Designing a minibinder against a bacterial hemoglobin

An exposed protein surface that mixes grease with charge poses an awkward problem. Covering its hydrocarbon releases water, which favors binding, but covering its charges strips away water they would rather keep. The site considered here, on a bacterial hemoglobin from Rhodobacterales, is such a surface: mostly helical, with leucines and methionines lying among lysines and arginines.

The target sequence: MNTDLITSSYTRVFNKRGTVSRSFYDKLFTDAPELRALFPPDMQRQRDKFDKLLMLIVAQLSKPDRMIATIEDLGRRHYHYGAQRAHIPLVGATLIAALRASVPGGLSVTEEAAWGDLYLRLADAFVVGLDAAEAEDQLAGRVTLERPF

The starting binder, 86 residues long: QSPEELFFYIFKLLLLNPDDDDDDIEIYLLEKKGKNVYFGFYFYYDNEYYVLVENANPKDYDFQEFKTDDELSDEEVEEVIKELVQ

Computed backbone of the complex, before any changes:
Amino acid sequence: MNTDLITSSYTRVFNKRGTVSRSFYDKLFTDAPELRALFPPDMQRQRDKFDKLLMLIVAQLSKPDRMIATIEDLGRRHYHYGAQRAHIPLVGATLIAALRASVPGGLSVTEEAAWGDLYLRLADAFVVGLDAAEAEDQLAGRVTLERPF
Amino acid sequence: QSPEELFFYIFKLLLLNPDDDDDDIEIYLLEKKGKNVYFGFYFYYDNEYYVLVENANPKDYDFQEFKTDDELSDEEVEEVIKELVQ
């Protein structure tokens, strides 16, 4: 993972970071309108959370184990929100497109590759979290059948 | 409480409170000198307000903190961050 390329390209949009999140969600809902129902009517809070999460990921590139553990936790929580593995390729493509549109001068081929590699690593961690939550849900489903309280 | 625990708290706060206000954590990007990119974080934790500054360079890792009982204005946070980076 080339952290220097990620950090340098991200600093070019830091003061315009709301542009990345807006571009991301605009493109996501254009390409997959059916996903809009998974999100609240007012998207400002979602864009703010996206902006903060992206900044924290970039800030933690020097500590990949902590970042991976955090993304696994994110995946576990998103299982309960209805996130699906099938969404992962679309989200990645949408992220890269949003960065390309938002970074002044665009992204070079090597910068796009660096962001793509980062996304794949985070997506693997996210899937670990989804799988763990699914396994826990199946176990809890057996226990839940006992608990109409 | 170690720097790792404080950053883990920040990540957990963002993950655990999907309906929570984003006011719990403010994030700042400071001066890049060569490979030095500093991130500042302002948040409330364990009855204190924290300002953290971390240099994201893995070869020259640096962590600074300031804590106070008093809520800080945006201008005060920026001043603290500038002092910590020096």
């Amino acid at each position: 993972m080339n952290t220097d390329l990620i950090t340098s390209s991200y600093t070019r949009v830091f003061n315009k970071r709301g542009t990345v999140s807006r571009s991301f969600y605009d493109k996501l809902f254009t390409d997959a309108p059916e996903l809009r129902a998974l999100f609240p009517p007012d998207m400002q809070r979602q864009r703010d959370k996206f902006d903060k999460l992206l900044m924290l990921i970039v800030a933690q590139l020097s500590k990949p184990d902590r970042m991976i553990a955090t993304i696994e936790d994110l995946g576990r929580r998103h299982y309960h929100y209805g996130a699906q593995r099938a969404h992962i390729p679309l989200v990645g493509a949408t992220l890269i497109a949003a960065l390309r549109a938002s970074v002044p001068g665009g992204l070079s081929v090597t910068e796009e590759a660096a962001w793509g590699d980062l996304y794949l690593r985070l997506a693997d961690a996210f899937v670990v979290g989804l799988d763990a939550a699914e396994a826990e849900d199946q176990l809890a489903g057996r226990v839940t059948l006992e608990r109409p309280f | 409480q170690s720097p790792e625990e404080l950053f883990f708290y920040i990540f957990k706060l963002l993950l655990l409170n999907p309906d929570d206000d984003d006011d719990d954590i403010e994030i700042y990007l400071l001066e890049k000198k060569g490979k030095n990119v500093y991130f500042g974080f302002y948040f409330y934790y364990d009855n204190e307000y924290y300002v953290l500054v971390e240099n994201a360079n893995p070869k020259d890792y640096d962590f600074q903190e300031f804590k106070t009982d008093d809520e800080l204005s945006d201008e005060e946070v920026e001043e603290v961050i500038k002092e910590l980076v020096q």

Every structure and every change in binding described here is a computed prediction, unconfirmed by experiment. Each trial makes a pair of replacements in the incumbent, the best binder so far, and only an improvement is carried forward.

Trial 1 changes Leu15 to Arg in the binder's first helix and Glu54 to Ala in its third strand. The starting design has no reliable placement on the target, so its contacts are unknown. Predicted affinity turns out about unchanged. Arg15 makes a backbone hydrogen bond to target Lys49 but lies near target Arg77, where repulsion may offset any benefit. Ala54 finds no lasting contact.

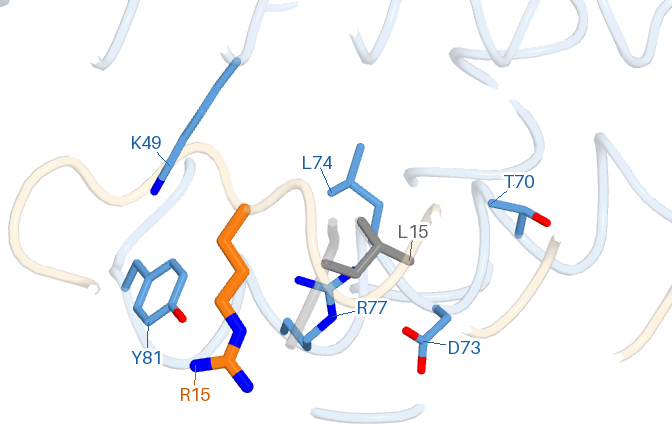
Leu15 to Arg near target Lys49, Leu74 and Arg77, with the old side chain gray, the new one orange and target residues blue. In every panel, a dashed line is a polar contact in that particular model; a bond that most other predictions lack is treated as absent in the text.

Trial 2 changes Asp21 to Arg in a loop and Leu29 to Asn in the first strand. The computed result is a loss of binding relative to the incumbent. This variant cannot be placed reliably either, so contacts offer no explanation.

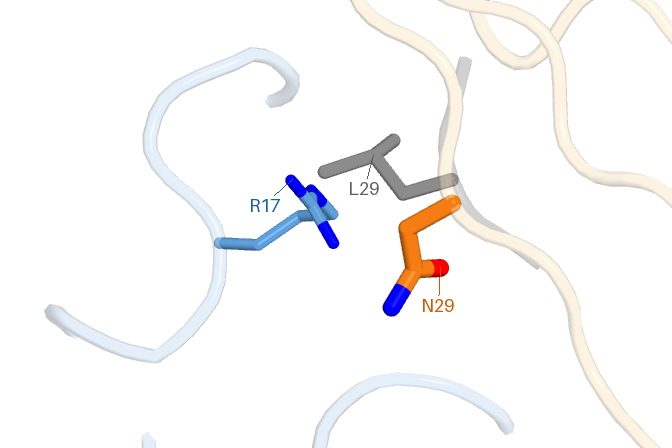
Leu29 to Asn near target Arg17, with the old binder laid onto the new pose.

Trial 3 changes Asp20 to Ala in a loop and Lys35 to Leu in the second strand. Versus the incumbent, the variant is predicted to bind about equally well. Ala20 only grazes target Lys49 and Leu35 has no steady partner, so probably neither adds much.

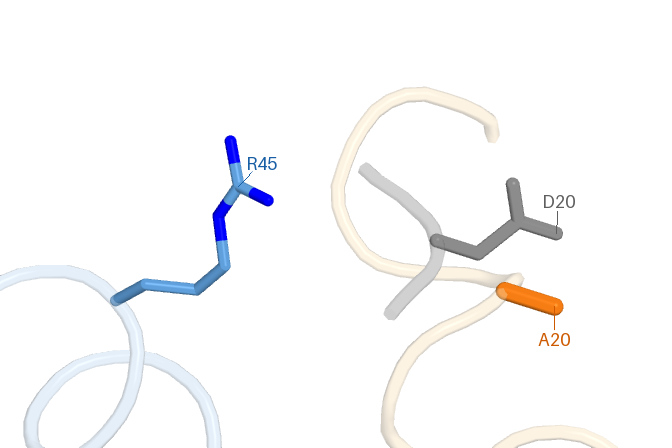
Asp20 to Ala, shown with target Arg45.

Trial 4 changes Leu14 to Gln and Leu15 to Phe, neighbors in the first helix. Modelled affinity comes out much the same. Phe15 rests against target Lys49, Leu53 and Leu74, while Gln14 holds no contact. That packing apparently falls short of improving the pair.

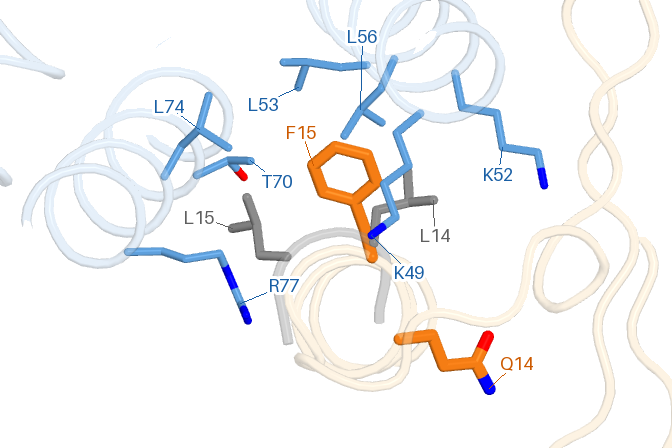
Leu14 to Gln and Leu15 to Phe, with target Lys49, Leu53 and Leu74.

Trial 5 changes Pro18 to Phe and Ala56 to Gln, both in loops. The predicted result is parity with the incumbent, which is still the starting design. The placement remains too uncertain to interpret.

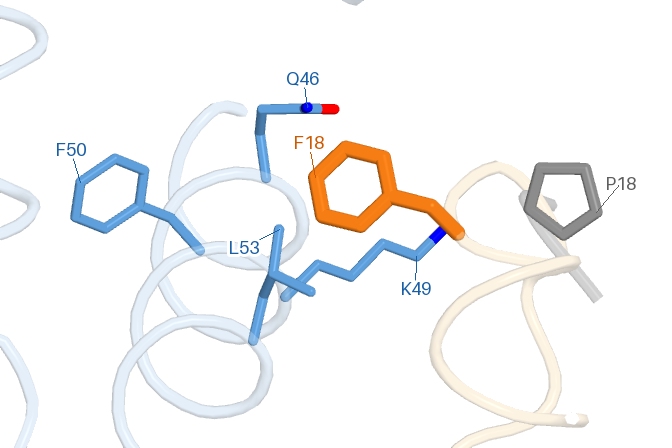
Pro18 to Phe near target Lys49, Phe50 and Leu53, with the old binder overlaid on the new pose.

Trial 6 changes Leu14 to Glu in the helix and Tyr61 to Gly in a loop. The variant is predicted to bind better and becomes the incumbent. Glu14 lies against target Lys52 and forms a salt bridge with it, while Gly61 has no steady contact. The charge pair may help locate the helix, though removing the tyrosine could also matter.

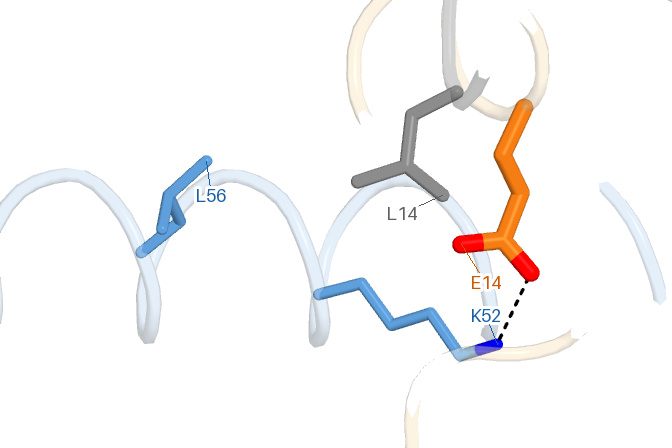
Leu14 to Glu beside target Lys52 and Leu56.

Trial 7 changes Phe7 to Trp and Lys35 to Gly. Phe7, in the helix, rests on target Leu56, while Lys35 has no regular partner. Predicted affinity turns out lower. Trp7 reaches target Leu56 and Gln60, but contacts elsewhere with target Tyr10, Lys49 and Arg66 are lost. The larger ring may disturb the fit, or glycine may loosen the second strand.

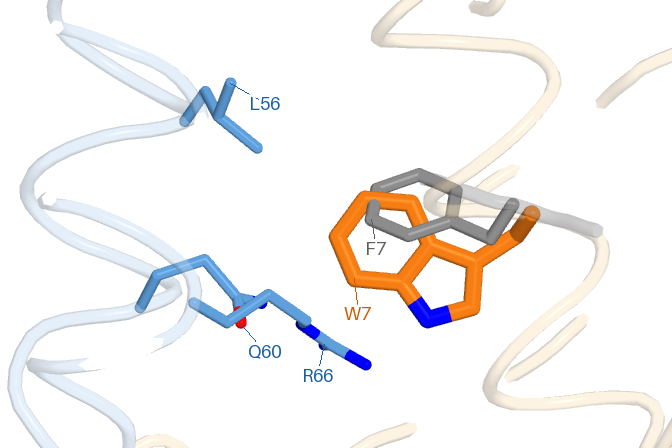
Phe7 to Trp with target Leu56, Gln60 and Arg66.

Trial 8 changes Phe39 to Tyr and Asp62 to Glu. From the second strand, Phe39 contacts target Tyr10, Val58 and Ala59, while loop residue Asp62 brushes target Lys63. The computed result is a loss of binding, and the placement becomes uncertain. One plausible cause is the cost of burying a hydroxyl in a largely nonpolar patch.

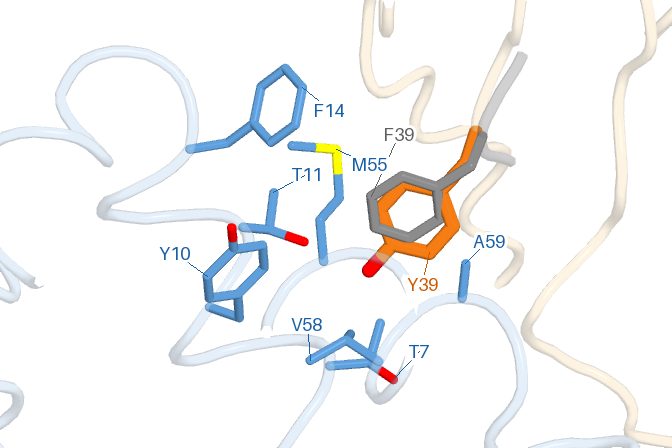
Phe39 to Tyr among target Tyr10, Phe14, Met55, Val58 and Ala59.

Trial 9 changes Leu16 to Phe and Glu54 to Ala. Leu16, in the helix, touches target Asp73, Leu74 and Arg77, with a backbone hydrogen bond to the arginine. Glu54 skims target Ala59, Gln60, Ser62 and Lys63. The variant is predicted to bind far better, and both replacements enter the incumbent.

Phe16 keeps the same neighbors without the hydrogen bond, and Ala54 settles on target Ala59. Binder Phe7 gains target Ala59 and Gln60, and binder Ile10 gains target Leu56, although salt bridges to target Lys52 and Asp73 disappear. A broader ring and a smaller, uncharged strand residue may together allow closer packing that outweighs those bridges.

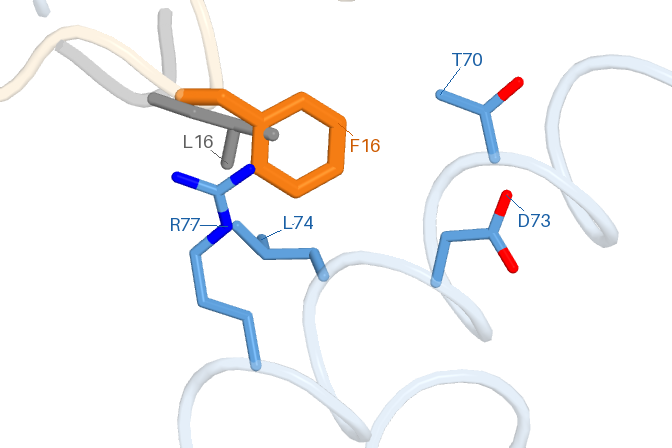
Leu16 to Phe with target Thr70, Asp73, Leu74 and Arg77.

Trial 10 changes Ala56 to Leu and Pro58 to Arg, loop residues that touch target Ala59 and Thr3 respectively. Predicted affinity turns out far lower. The new leucine reaches target Met55 and Ala59, Arg58 grazes target Ser62, and the binder shifts, rearranging its helix contacts. Extra bulk in this loop may push it out of position.

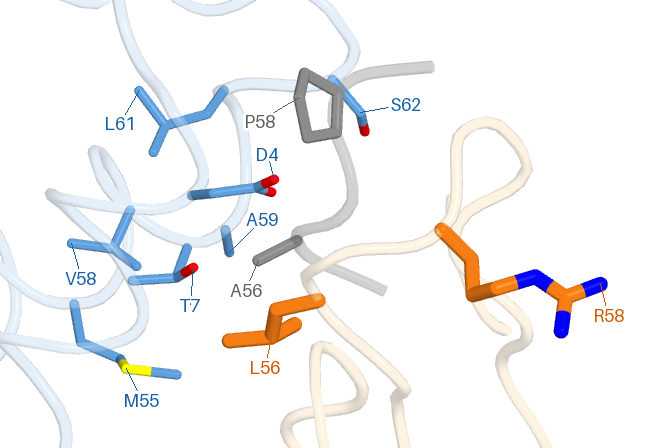
Ala56 to Leu and Pro58 to Arg near target Met55, Ala59 and Ser62.

Trial 11 changes Phe8 to Tyr and Leu29 to Glu. Phe8, in the helix, lies against target Gln60, Lys63 and Arg66, and Leu29 against target Phe14. The computed result is a large loss of binding. Tyr8 lets go of target Lys63, and Glu29 only skims target Phe14 and Arg17. A carboxylate is probably a poor cover for an aromatic patch, though the new hydroxyl may share the blame.

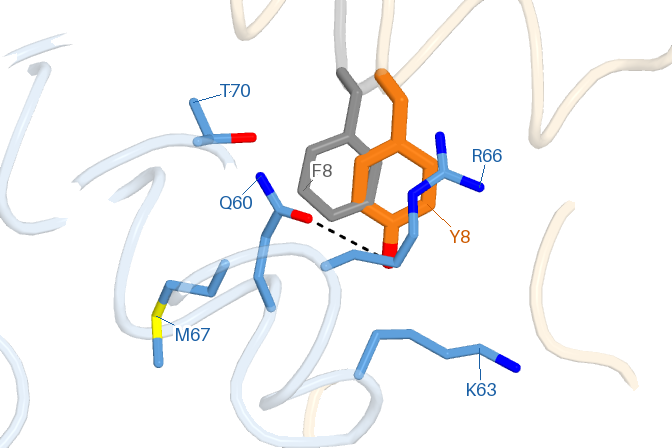
Phe8 to Tyr with target Gln60, Lys63 and Arg66.

Trial 12 changes Lys32 to Pro in the first strand and Asp62 to Glu. Lys32 lightly touches target Ser8, as Asp62 does target Ser62 and Lys63. Versus the incumbent, the variant is expected to bind far worse. Pro32 meets target Thr11, Glu62 has no steady partner, and the helix loses packing. Proline lacks a backbone amide hydrogen and may distort the strand, although Glu62 also featured in trial 8.

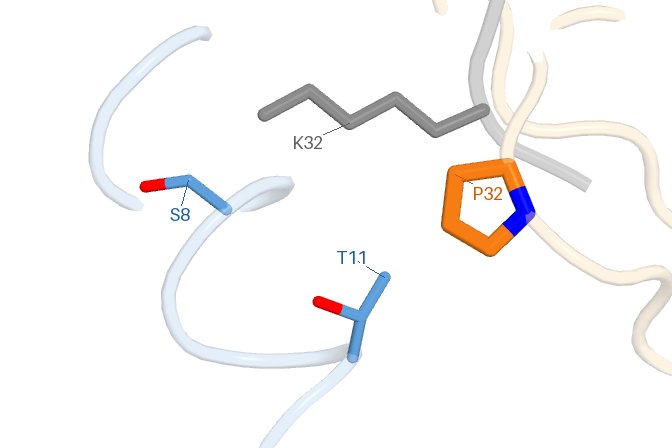
Lys32 to Pro near target Ser8 and Thr11.

Trial 13 changes Ile10 to Leu and Asp21 to Trp. Ile10 reaches from the helix to target Leu56, while Asp21 has no lasting contact. Modelled affinity turns out far lower, and no dependable pose remains. The branching of isoleucine may matter, or the acidic loop may tolerate tryptophan poorly, but there are no contacts to decide between them.

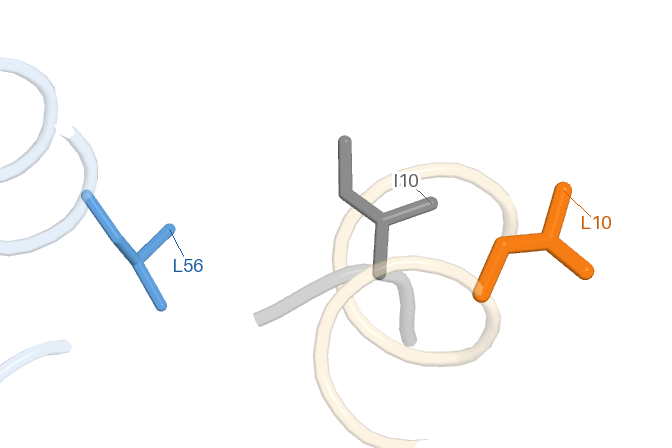
Ile10 to Leu beside target Leu56.

Trial 14 changes Glu4 to Trp and Lys32 to Arg. Glu4, early in the helix, forms salt bridges with target Lys63 and Arg66, while Lys32 brushes target Ser8. The predicted result is a large loss of binding. Trp4 leans on target Lys63 but cannot pair with its charge, and Arg32 finds no steady partner. Losing the bridges may unseat the helix, since binder Phe7 and Ile10 also lose contacts.

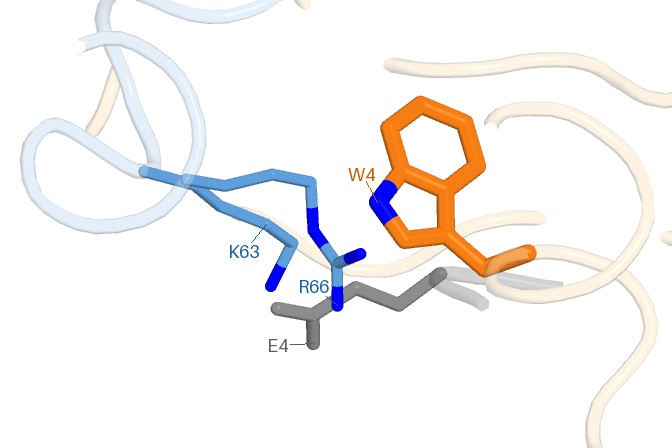
Glu4 to Trp with target Lys63 and Arg66.

Trial 15 changes Phe11 to Trp and Phe39 to Thr. Phe11, mid-helix, nestles among target Leu53, Leu56, Ile57, Gln60, Met67 and Thr70. Phe39 now covers target Tyr10, Phe14, Met55, Val58 and Ala59. The variant is predicted to bind far worse than the incumbent, and it cannot be placed reliably. Tryptophan may overfill one hydrophobic site while threonine underfills the other.

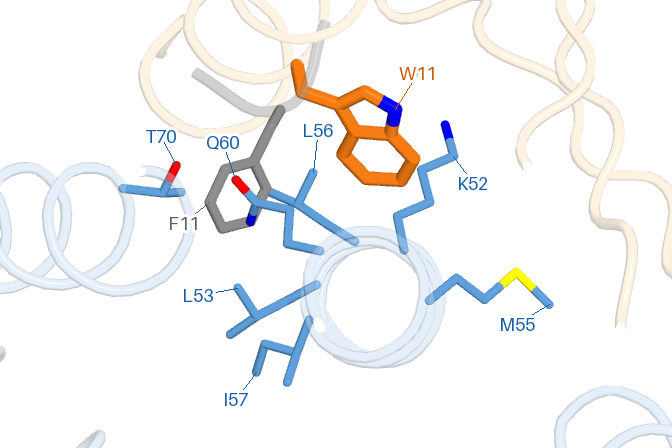
Phe11 to Trp among target Leu53, Leu56, Ile57, Gln60 and Thr70.

Trial 16 changes Glu4 to Trp and Leu15 to Met. Glu4 pairs with target Lys63 and Arg66, and Leu15 sits against target Leu53, Ile71 and Leu74. Predicted affinity turns out far lower. Trp4 scarcely reaches target Gln60 and Arg66, while Met15 moves to target Lys49, making a backbone hydrogen bond. Giving up both charge pairing and a nonpolar contact patch is the likely cost.

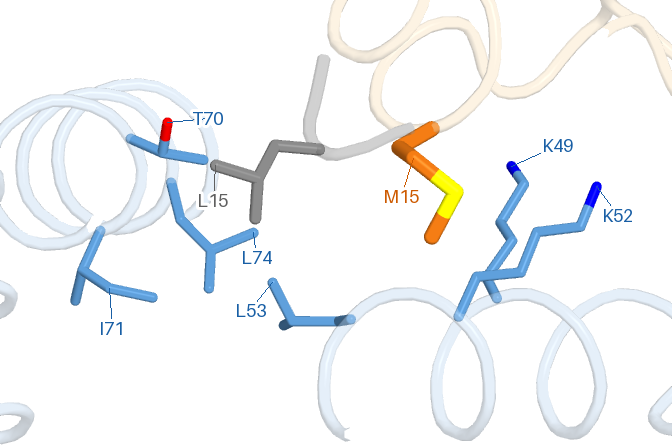
Leu15 to Met with target Lys49, Leu53, Ile71 and Leu74.

Trial 17 changes Ile10 to Val and Pro58 to Asn, at positions touching target Leu56 and Thr3 respectively. The computed result is a loss of binding relative to the incumbent. Val10 has no steady contact, and Asn58 only grazes target Ser62. Valine, one carbon smaller, seems too short here, and losing proline may also loosen the loop.

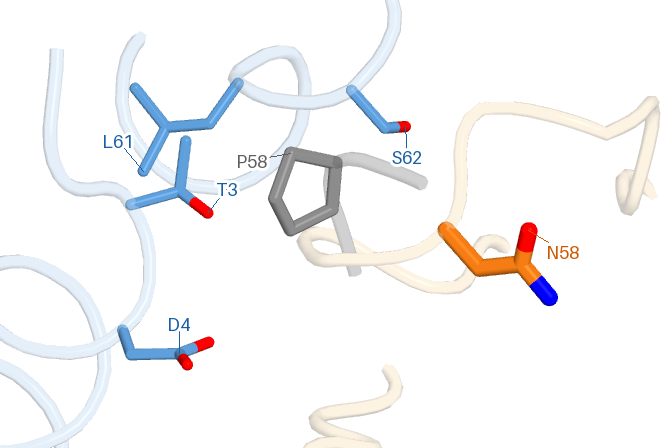
Pro58 to Asn near target Thr3, Asp4, Leu61 and Ser62.

Trial 18 changes Glu14 to Asp and Ala56 to Leu. Glu14 lies along target Lys52 and Leu56, and Ala56 against target Ala59. The variant is predicted to bind far worse. Asp14 gains a salt bridge with target Lys52 and a backbone hydrogen bond to target Lys49, and the leucine still touches target Ala59. Yet the binder shifts much as in trial 10, which casts suspicion on the shared leucine.

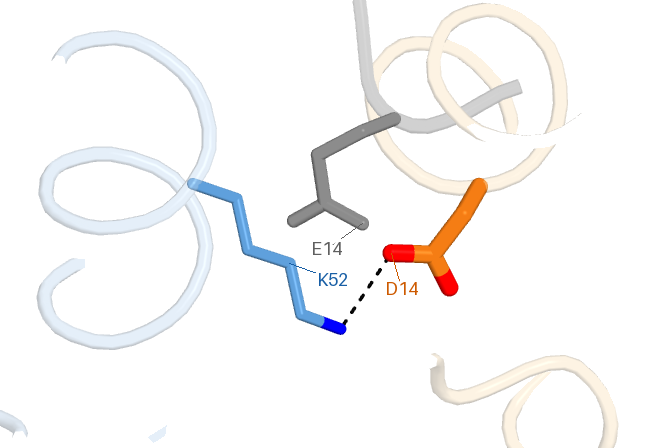
Glu14 to Asp beside target Lys52, with the old binder laid onto the new pose.

Trial 19 changes Glu14 to Val and Ala56 to Ser, starting from those same contacts with target Lys52, Leu56 and Ala59. Predicted affinity turns out far higher, making this the incumbent. Val14 fits against target Lys52, Leu53 and Leu56, while Ser56 brushes target Thr7. Binder Asp22 and Asp23 gain salt bridges with target Lys52 and Arg45 respectively, though binder Glu4 loses its bridge to target Lys63.

Valine may extend the nonpolar face while the loop takes over charge pairing. Serine could contribute too, and a nonpolar residue at position 14 is evidently not sufficient, since the starting design has leucine there.

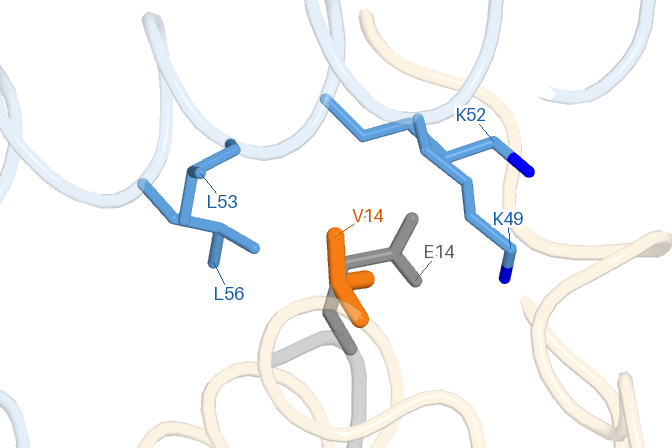
Glu14 to Val with target Lys49, Lys52, Leu53 and Leu56.

The design from trial 19 is the best overall and is predicted to bind far better than the start. It carries Leu14 to Val, Leu16 to Phe, Glu54 to Ala, Ala56 to Ser and Tyr61 to Gly.

Its sequence: QSPEELFFYIFKLVLFNPDDDDDDIEIYLLEKKGKNVYFGFYFYYDNEYYVLVANSNPKDGDFQEFKTDDELSDEEVEEVIKELVQ

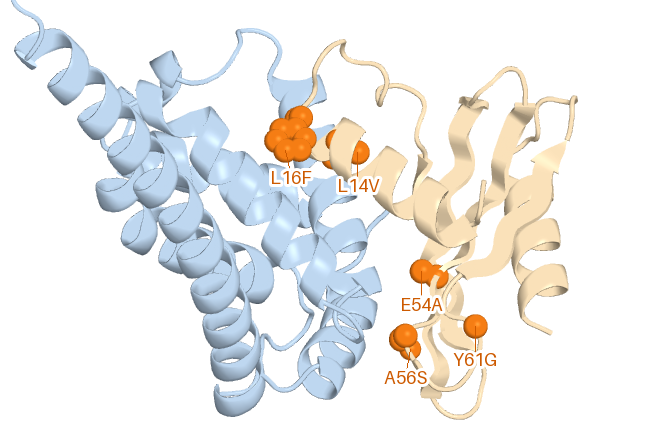
The final complex, with the target pale blue, the binder pale orange and side chains that differ from the start as orange spheres.

For this target, the predictions favor a closely fitted hydrophobic face. On the binder's helix, Phe7, Ile10, Phe11 and Val14 surround target Leu56, while Leu15 and Phe16 cover target Thr70 and Leu74, and Phe8 lies against target Gln60 and Arg66. From the strands, Ile27, Leu29, Phe39 and Phe41 cover the patch around target Tyr10, Phe14 and Met55. Small side chains appear to suit binder positions 54 and 56.

Around that face, the models favor acids: binder Glu5 pairs with target Arg66, Asp20 and Asp23 with target Arg45, Asp22 with target Lys49 and Lys52, and Asp62 with target Lys63.

Because replacements come in pairs, individual warnings are tentative. The predictions disfavor enlarging the interface phenylalanines or adding hydroxyls to them, shortening Ile10, charging position 29, and placing tryptophan at 4, proline at 32 or leucine at 56. Several variants gain a salt bridge while losing helix packing and are predicted to bind worse, so charge pairs seem most useful when the hydrophobic fit is preserved.